Researcher: The target is the SOSS complex subunit B homolog from Spermatophyta.

Target sequence: MRRAIQLKDIVPAATNTVNTQFILLEKGSIAQDGKEMTCLALVADATASVHFQMWGSECKTFEPGNIIHLADGIFSYHKNNLVLRAGKRGKAEKVGEFTMLFVETPNMSEIRGARDPNNPKKFVQEATVSPHSKIFTPSR

Starting minibinder: MKIYRSKTERINGQDVEQSAVERSGKLYFYMRTVINGKTKKQFFNVPKGSDPLSEKGFDDGFKFNLKELEKIVDEILKNQ

Computed backbone of the complex, before any changes:
């Protein structure tokens, strides 16, 4: 089993390598992408927040306050937005509710990163700006 | 999230906001504190049989959580 990582440490990559756990803070509106429901969510752990893209039944299964374990997730661009997702090979599973320390900043979907031009599988993050989500207003 | 009661207390040298809140039809206790410019947050379960919306239930609930709140603040400060 791969080691779990904290949200502050995720790096964009096109591979199913992210094993992490977070609390769902807020769901956006359910939308259609072809025949599939989609729903963007704000999720967090003690180190950072990020946008979690939900698909299909995930959109109805997960609610604010749920603690979710993501196995073999992907952190990558989808329609020019950097998001965390399970994808077809990963799995998101509710493992608890509410009793998890979390922070609102930085939001990992809002920070800048670049790939090493000599090794595109290697991600080199530029100077960190620790922004809050531009999509979800933090709750008090 | 709807906030029904709130008070701020000093815990291990930090101002800690303690609230009774409702989310998804369920009541919780909620901690919010700002340490080194970062807002740290956590929900807690309400003890069974208590009324967190009453003054007594709210105050008693946070007395039960006081050692855990102190531990959380200490761990935040230690990990700075």
């Amino acid at each position: 089993m791969r080691r779990a990582i904290q949200l502050k440490d995720i790096v964009p990559a096109a591979t199913n390598t992210v094993n992490t756990q977070f609390i769902l803070l807020e769901k956006g509106s359910i939308a259609q992408d072809g025949k599939e429901m989609t729903c963007l969510a704000l999720v967090a752990d003690a180190t950072a927040s990020v946008h979690f893209q939900m698909w299909g039944s995930e959109c109805k299964t997960f609610e604010p306050g749920n603690i979710i374990h993501l196995a073999d997730g992907i952190f990558s661009y989808h329609k020019n937005n950097l998001v965390l997702r399970a994808g077809k090979r990963g799995k998101a599973e509710k493992v608890g509710e509410f009793t998890m320390l979390f922070v609102e900043t930085p939001n990992m979907s809002e920070i800048r990163g670049a790939r090493d031009p000599n090794n595109p599988k290697k991600f080199v993050q530029e100077a960190t700006v620790s922004p809050h989500s531009k999509i979800f207003t933090p709750s008090r | 999230m709807k906030i029904y009661r709130s008070k701020t207390e000093r815990i291990n040298g930090q101002d800690v906001e303690q609230s009774a809140v409702e989310r998804s039809g369920k009541l919780y206790f909620y901690m919010r504190t700002v340490i080194n410019g970062k807002t740290k947050k956590q929900f807690f379960n309400v003890p069974k049989g208590s009324d967190p919306l009453s003054e007594k239930g709210f105050d008693d609930g946070f007395k039960f959580n006081l050692k855990e709140l102190e531990k959380i603040v200490d761990e935040i400060l230690k990990n700075q």

Modeller: All structures and binding effects here are computed predictions, not experimental measurements.

Researcher: What does R23F, on the binder's second strand, do?

Modeller: The modelled interface improves greatly. Arg23 lies against target Leu25 and hydrogen-bonds to its backbone, whereas Phe23 rests on target Pro64 and Phe98. Binder Gln42 also gains a hydrogen bond to the backbone of target Leu101. This nonpolar patch probably suits an aromatic ring better than a charged group. The mutant becomes the parent sequence.

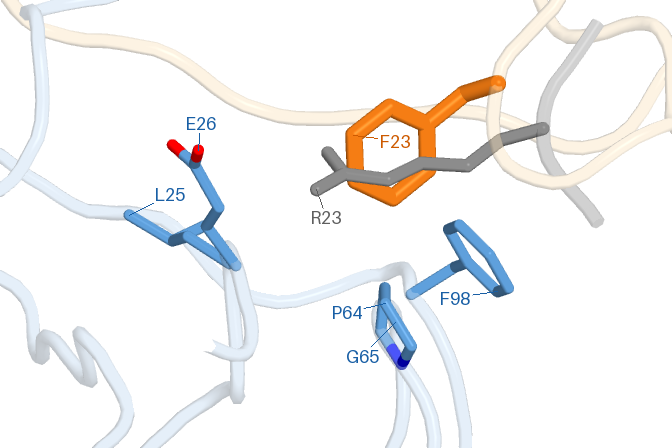
R23F, with the old side chain gray, the new one orange, and target residues including Leu25, Pro64 and Phe98 blue. In every panel, a dashed line is a polar contact in that particular model; the text follows the consensus of the predictions, so the two can differ.

Researcher: And K41A, on the fourth strand?

Modeller: The calculation strongly disfavors it. Lys41 lies against target Phe102 and pairs with it backbone to backbone, forms a salt bridge with Glu104, and hydrogen-bonds to the Ser139 backbone. The mutant cannot be placed reliably on the target, so blaming the lost lysine contacts is an inference. Lys41 stays.

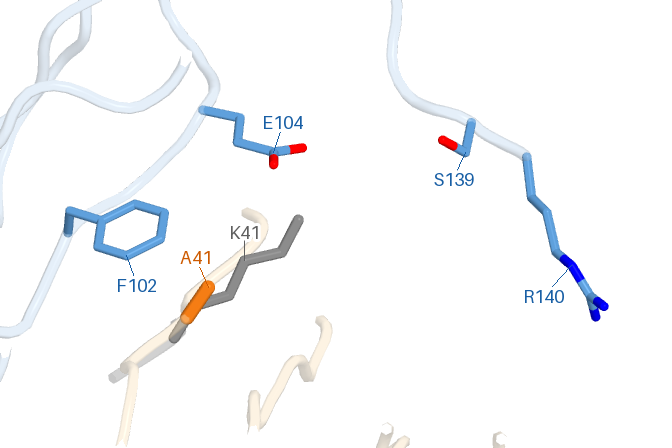
K41A beside target Phe102, Glu104, Ser139 and Arg140.

Researcher: What about T39L, on the same strand?

Modeller: Predicted binding is about the same. Both threonine and leucine only graze target Phe102 and Val103, so extra nonpolar bulk seems to have little to cover. The parent sequence stands.

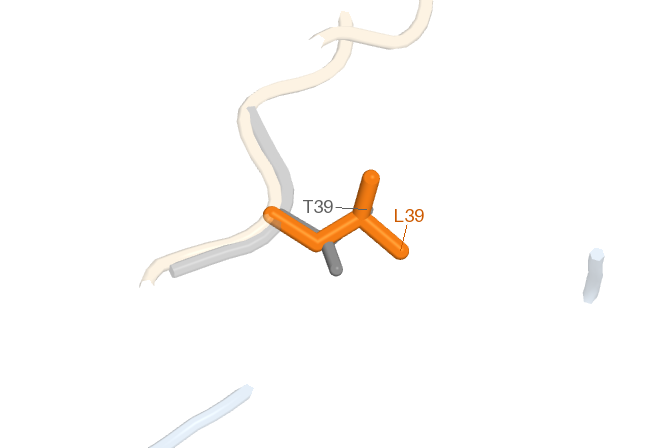
T39L, with no target residue near enough to draw.

Researcher: How does F23I fare?

Modeller: It brings a large predicted loss. Isoleucine keeps the contact with target Phe98 but loses Pro64, and binder Gln42 loses its bond to the target Leu101 backbone. Being nonpolar is apparently not enough: the broad ring may be needed to span the patch. Phe23 is kept.

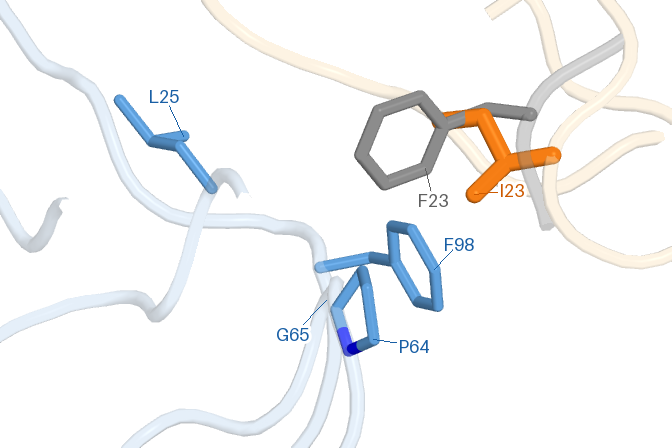
F23I near target Leu25, Pro64, Gly65 and Phe98.

Researcher: Q42N shortens a fourth-strand side chain. What follows?

Modeller: The modelled interface deteriorates sharply. Gln42 lies along target Thr99, Met100 and Leu101. Asparagine still touches Leu101 and bonds to its backbone but loses the other two, while binder Phe23 picks up target Leu25. Since the amide survives, glutamine's reach is probably what matters. Gln42 remains.

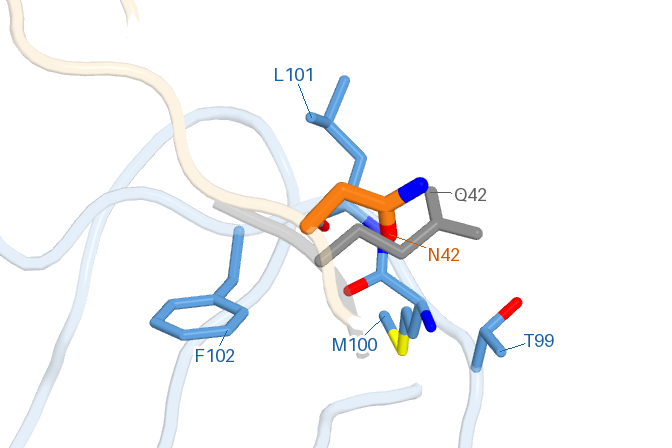
Q42N alongside target Thr99, Met100, Leu101 and Phe102.

Researcher: And E17D, on the second strand?

Modeller: It is expected to hurt badly. Glu17 forms a salt bridge with target Arg140, while aspartate makes no lasting target contact. Its charge is the same, but it is one carbon shorter and presumably cannot reach. Binder Arg32 also ceases to sit near the like-charged Arg140, but any relief from repulsion appears insufficient. Glu17 stays.

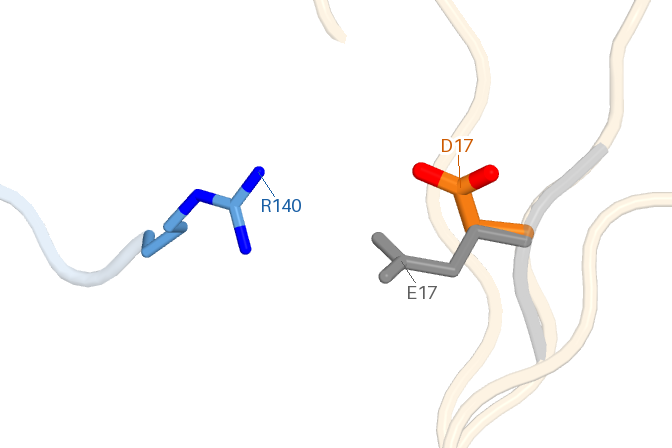
E17D with target Arg140.

Researcher: What happens with M31V, on the third strand?

Modeller: The predicted loss is large. Met31 only brushes target Leu101, and valine has no stable contact, which alone explains little. The effect may be indirect: binder Ile76, on the helix, loses Leu101, while binder Gln42 stops resting against target Thr99 and switches its hydrogen bond from the Leu101 backbone to that of Thr99. Met31 is retained.

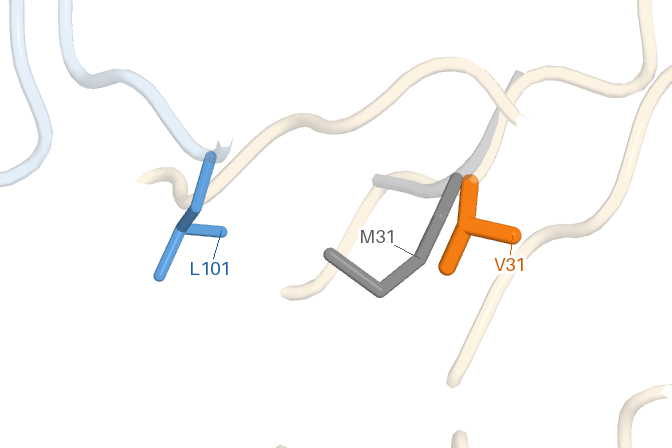
M31V with target Leu101.

Researcher: And K40Y, on the fourth strand?

Modeller: The calculation favors it. Lys40 leans on target Val103, and Tyr40 covers both Val103 and Leu101. The ring plausibly buries more of these nonpolar side chains than a slender lysine can. This replacement joins R23F in the parent sequence.

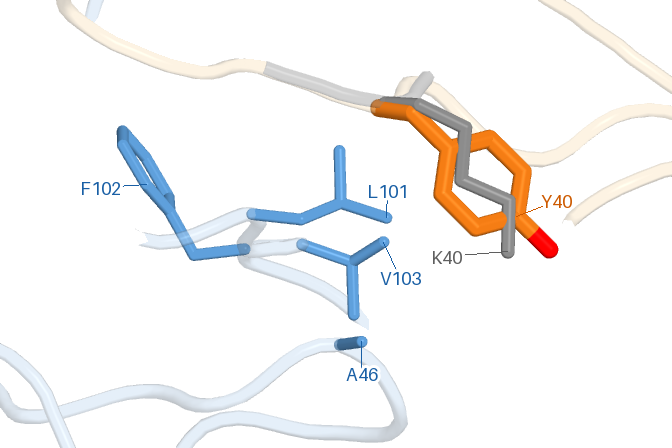
K40Y among target Ala46, Leu101, Phe102 and Val103.

Researcher: What about K38F, earlier in that strand?

Modeller: The prediction is essentially unchanged. Lys38 hydrogen-bonds to the backbone of target Thr47 and touches Val103. Phenylalanine gives up both for contact with target Pro106, perhaps an even trade. It is not carried forward.

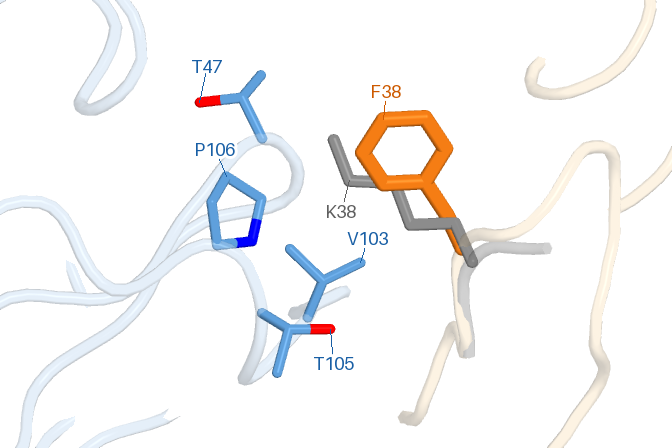
K38F near target Thr47, Val103, Thr105 and Pro106.

Researcher: And K38Q?

Modeller: It is expected neither to help nor to hurt. Glutamine keeps the contact with target Val103 and exchanges the Thr47 bond for hydrogen bonds to the backbone and side chain of target Thr105. Such bonds compete with water, which may limit their worth. Lys38 stays.

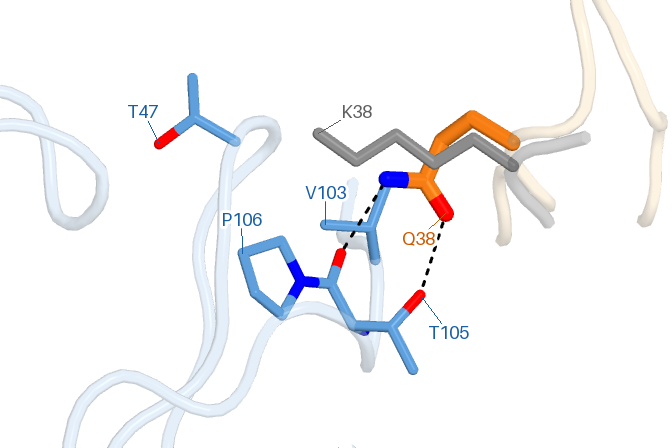
K38Q near target Thr47, Val103, Thr105 and Pro106.

Researcher: Y30F removes a hydroxyl on the third strand. What is the effect?

Modeller: Computed binding holds level. Tyr30 hydrogen-bonds to the backbone of target Arg140; phenylalanine cannot, and only skims target Phe102. That bond therefore looks dispensable, though the parent sequence keeps Tyr30.

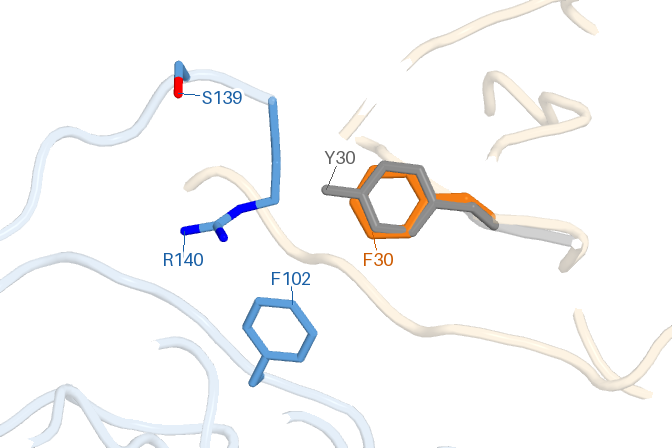
Y30F beside target Phe102, Ser139 and Arg140.

Researcher: How about N45P, in a binder loop?

Modeller: The calculation has no real preference. Either residue makes only glancing contact with target Thr99, and the loop seems to tolerate proline's rigid backbone. Asn45 remains.

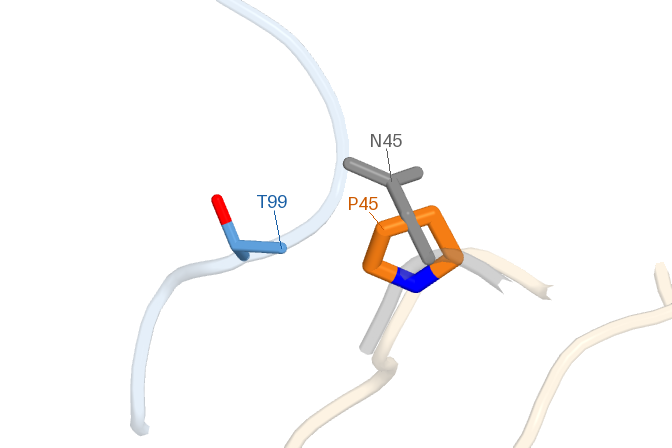
N45P with target Thr99.

Researcher: And Y28I, on the third strand?

Modeller: There is no clear predicted gain or loss. Isoleucine sits against target Phe98, as tyrosine does. Binder Phe23, Ser24 and Lys26 add contacts with target Leu25, Pro64 and Phe98, respectively, without net benefit. A ring seems optional here, unlike at position 23. The parent sequence is unchanged.

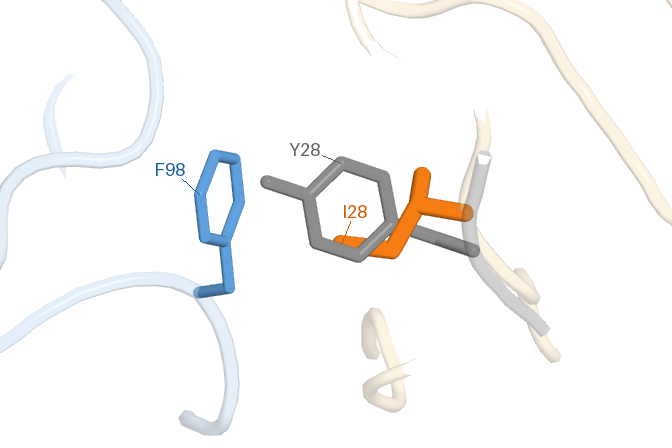
Y28I with target Phe98.

Researcher: What does K41A do now that the parent sequence carries Tyr40?

Modeller: The modelled interface deteriorates. Alanine preserves the backbone pairing and contact with target Phe102, but loses the Glu104 salt bridge and the hydrogen bonds to Ser139. Binder Tyr30 also loses its bond to target Arg140. Since Y30F suggests that bond matters little, lysine's missing charged tip is the likelier cause. Lys41 is kept.

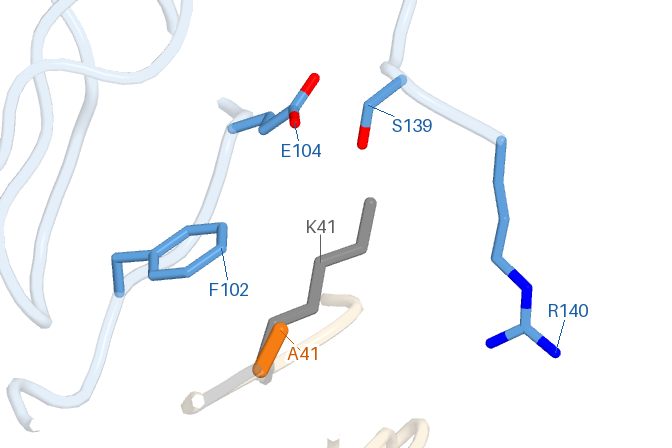
K41A with target Phe102, Glu104, Ser139 and Arg140.

Researcher: And K38N?

Modeller: Predicted binding scarcely moves. Asparagine loses lysine's contacts with target Thr47 and Val103 and forms no lasting substitutes. Taken with the other replacements here, this suggests that position 38 simply contributes little. The mutant is set aside.

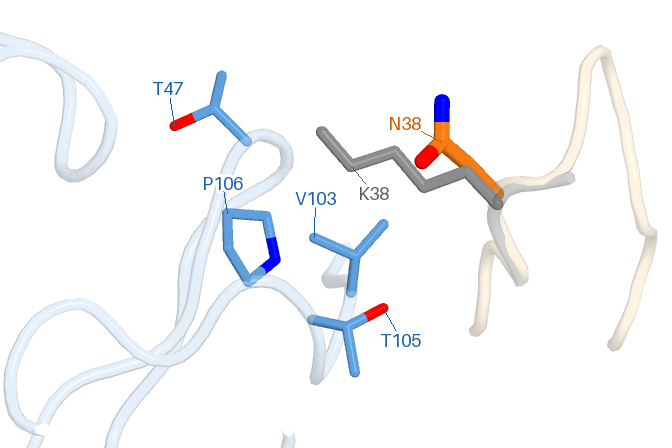
K38N near target Thr47, Val103, Thr105 and Pro106.

Researcher: How does K41N compare with the parent sequence?

Modeller: It is disfavored by the calculation. Asparagine retains the pairing and contact with target Phe102 and adds a hydrogen bond to its backbone. Yet the links to target Glu104 and Ser139 disappear, as does binder Tyr30's bond to target Arg140. A short, neutral amide apparently cannot replace lysine's reach and charge, so Lys41 stays.

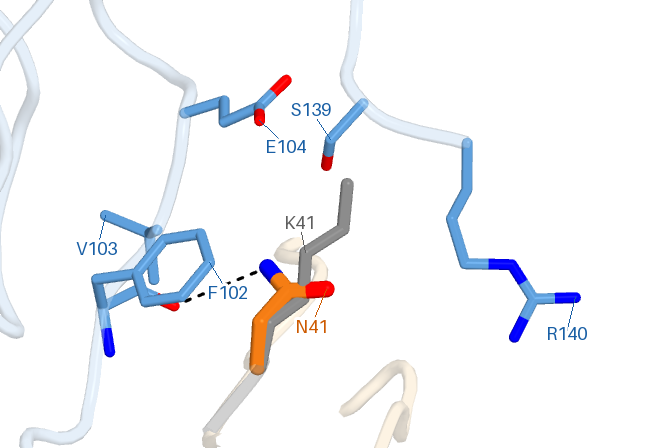
K41N among target Phe102, Val103, Glu104, Ser139 and Arg140.

Researcher: And N45Y, back in the loop?

Modeller: It is neutral in the calculation. Where asparagine just grazes target Thr99, tyrosine lies against Phe98 and Thr99 and hydrogen-bonds to Glu97. The contacts do not explain why this brings no gain. Asn45 is retained.

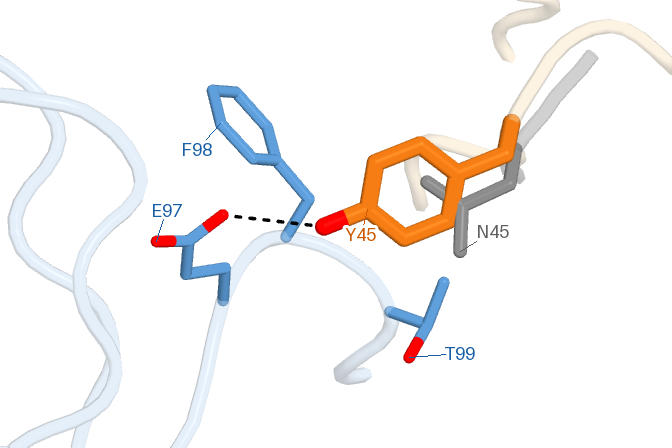
N45Y beside target Glu97, Phe98 and Thr99.

Researcher: Which design is best overall?

Modeller: R23F/K40Y, which has a confidently modelled interface and is predicted to bind far better than the start.

Its sequence: MKIYRSKTERINGQDVEQSAVEFSGKLYFYMRTVINGKTYKQFFNVPKGSDPLSEKGFDDGFKFNLKELEKIVDEILKNQ

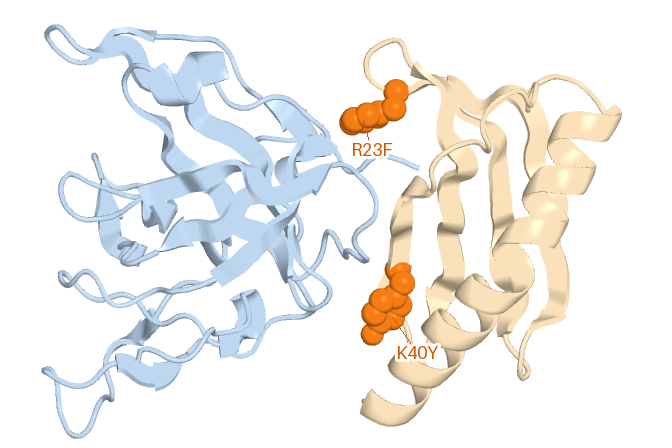
The whole final complex, with the target pale blue, the binder pale orange and the R23F/K40Y side chains as orange spheres.

Researcher: What does this target want from a binder?

Modeller: The predictions favor aromatic cover for its nonpolar loop residues: binder Phe23 across target Pro64 and Phe98, and binder Tyr40 across target Leu101 and Val103. Binder Phe43 meets target Phe98 and Phe102, and binder Ile72 and Ile76 meet target Leu101, though no mutant tests those positions.

They also favor long polar side chains on the binder: Glu17 reaching target Arg140, Lys41 reaching target Glu104 and Ser139, and Gln42 lying along target Thr99 to Leu101. Methionine is preferred to valine at position 31, possibly because it supports other interface residues.

The replacements to avoid, by these predictions, are shorter side chains at binder positions 17, 41 and 42, even chemically similar ones, along with arginine or isoleucine at 23 and valine at 31. Positions 28, 30, 38, 39 and 45 tolerate the replacements tried, but extra contacts there bring no predicted gain.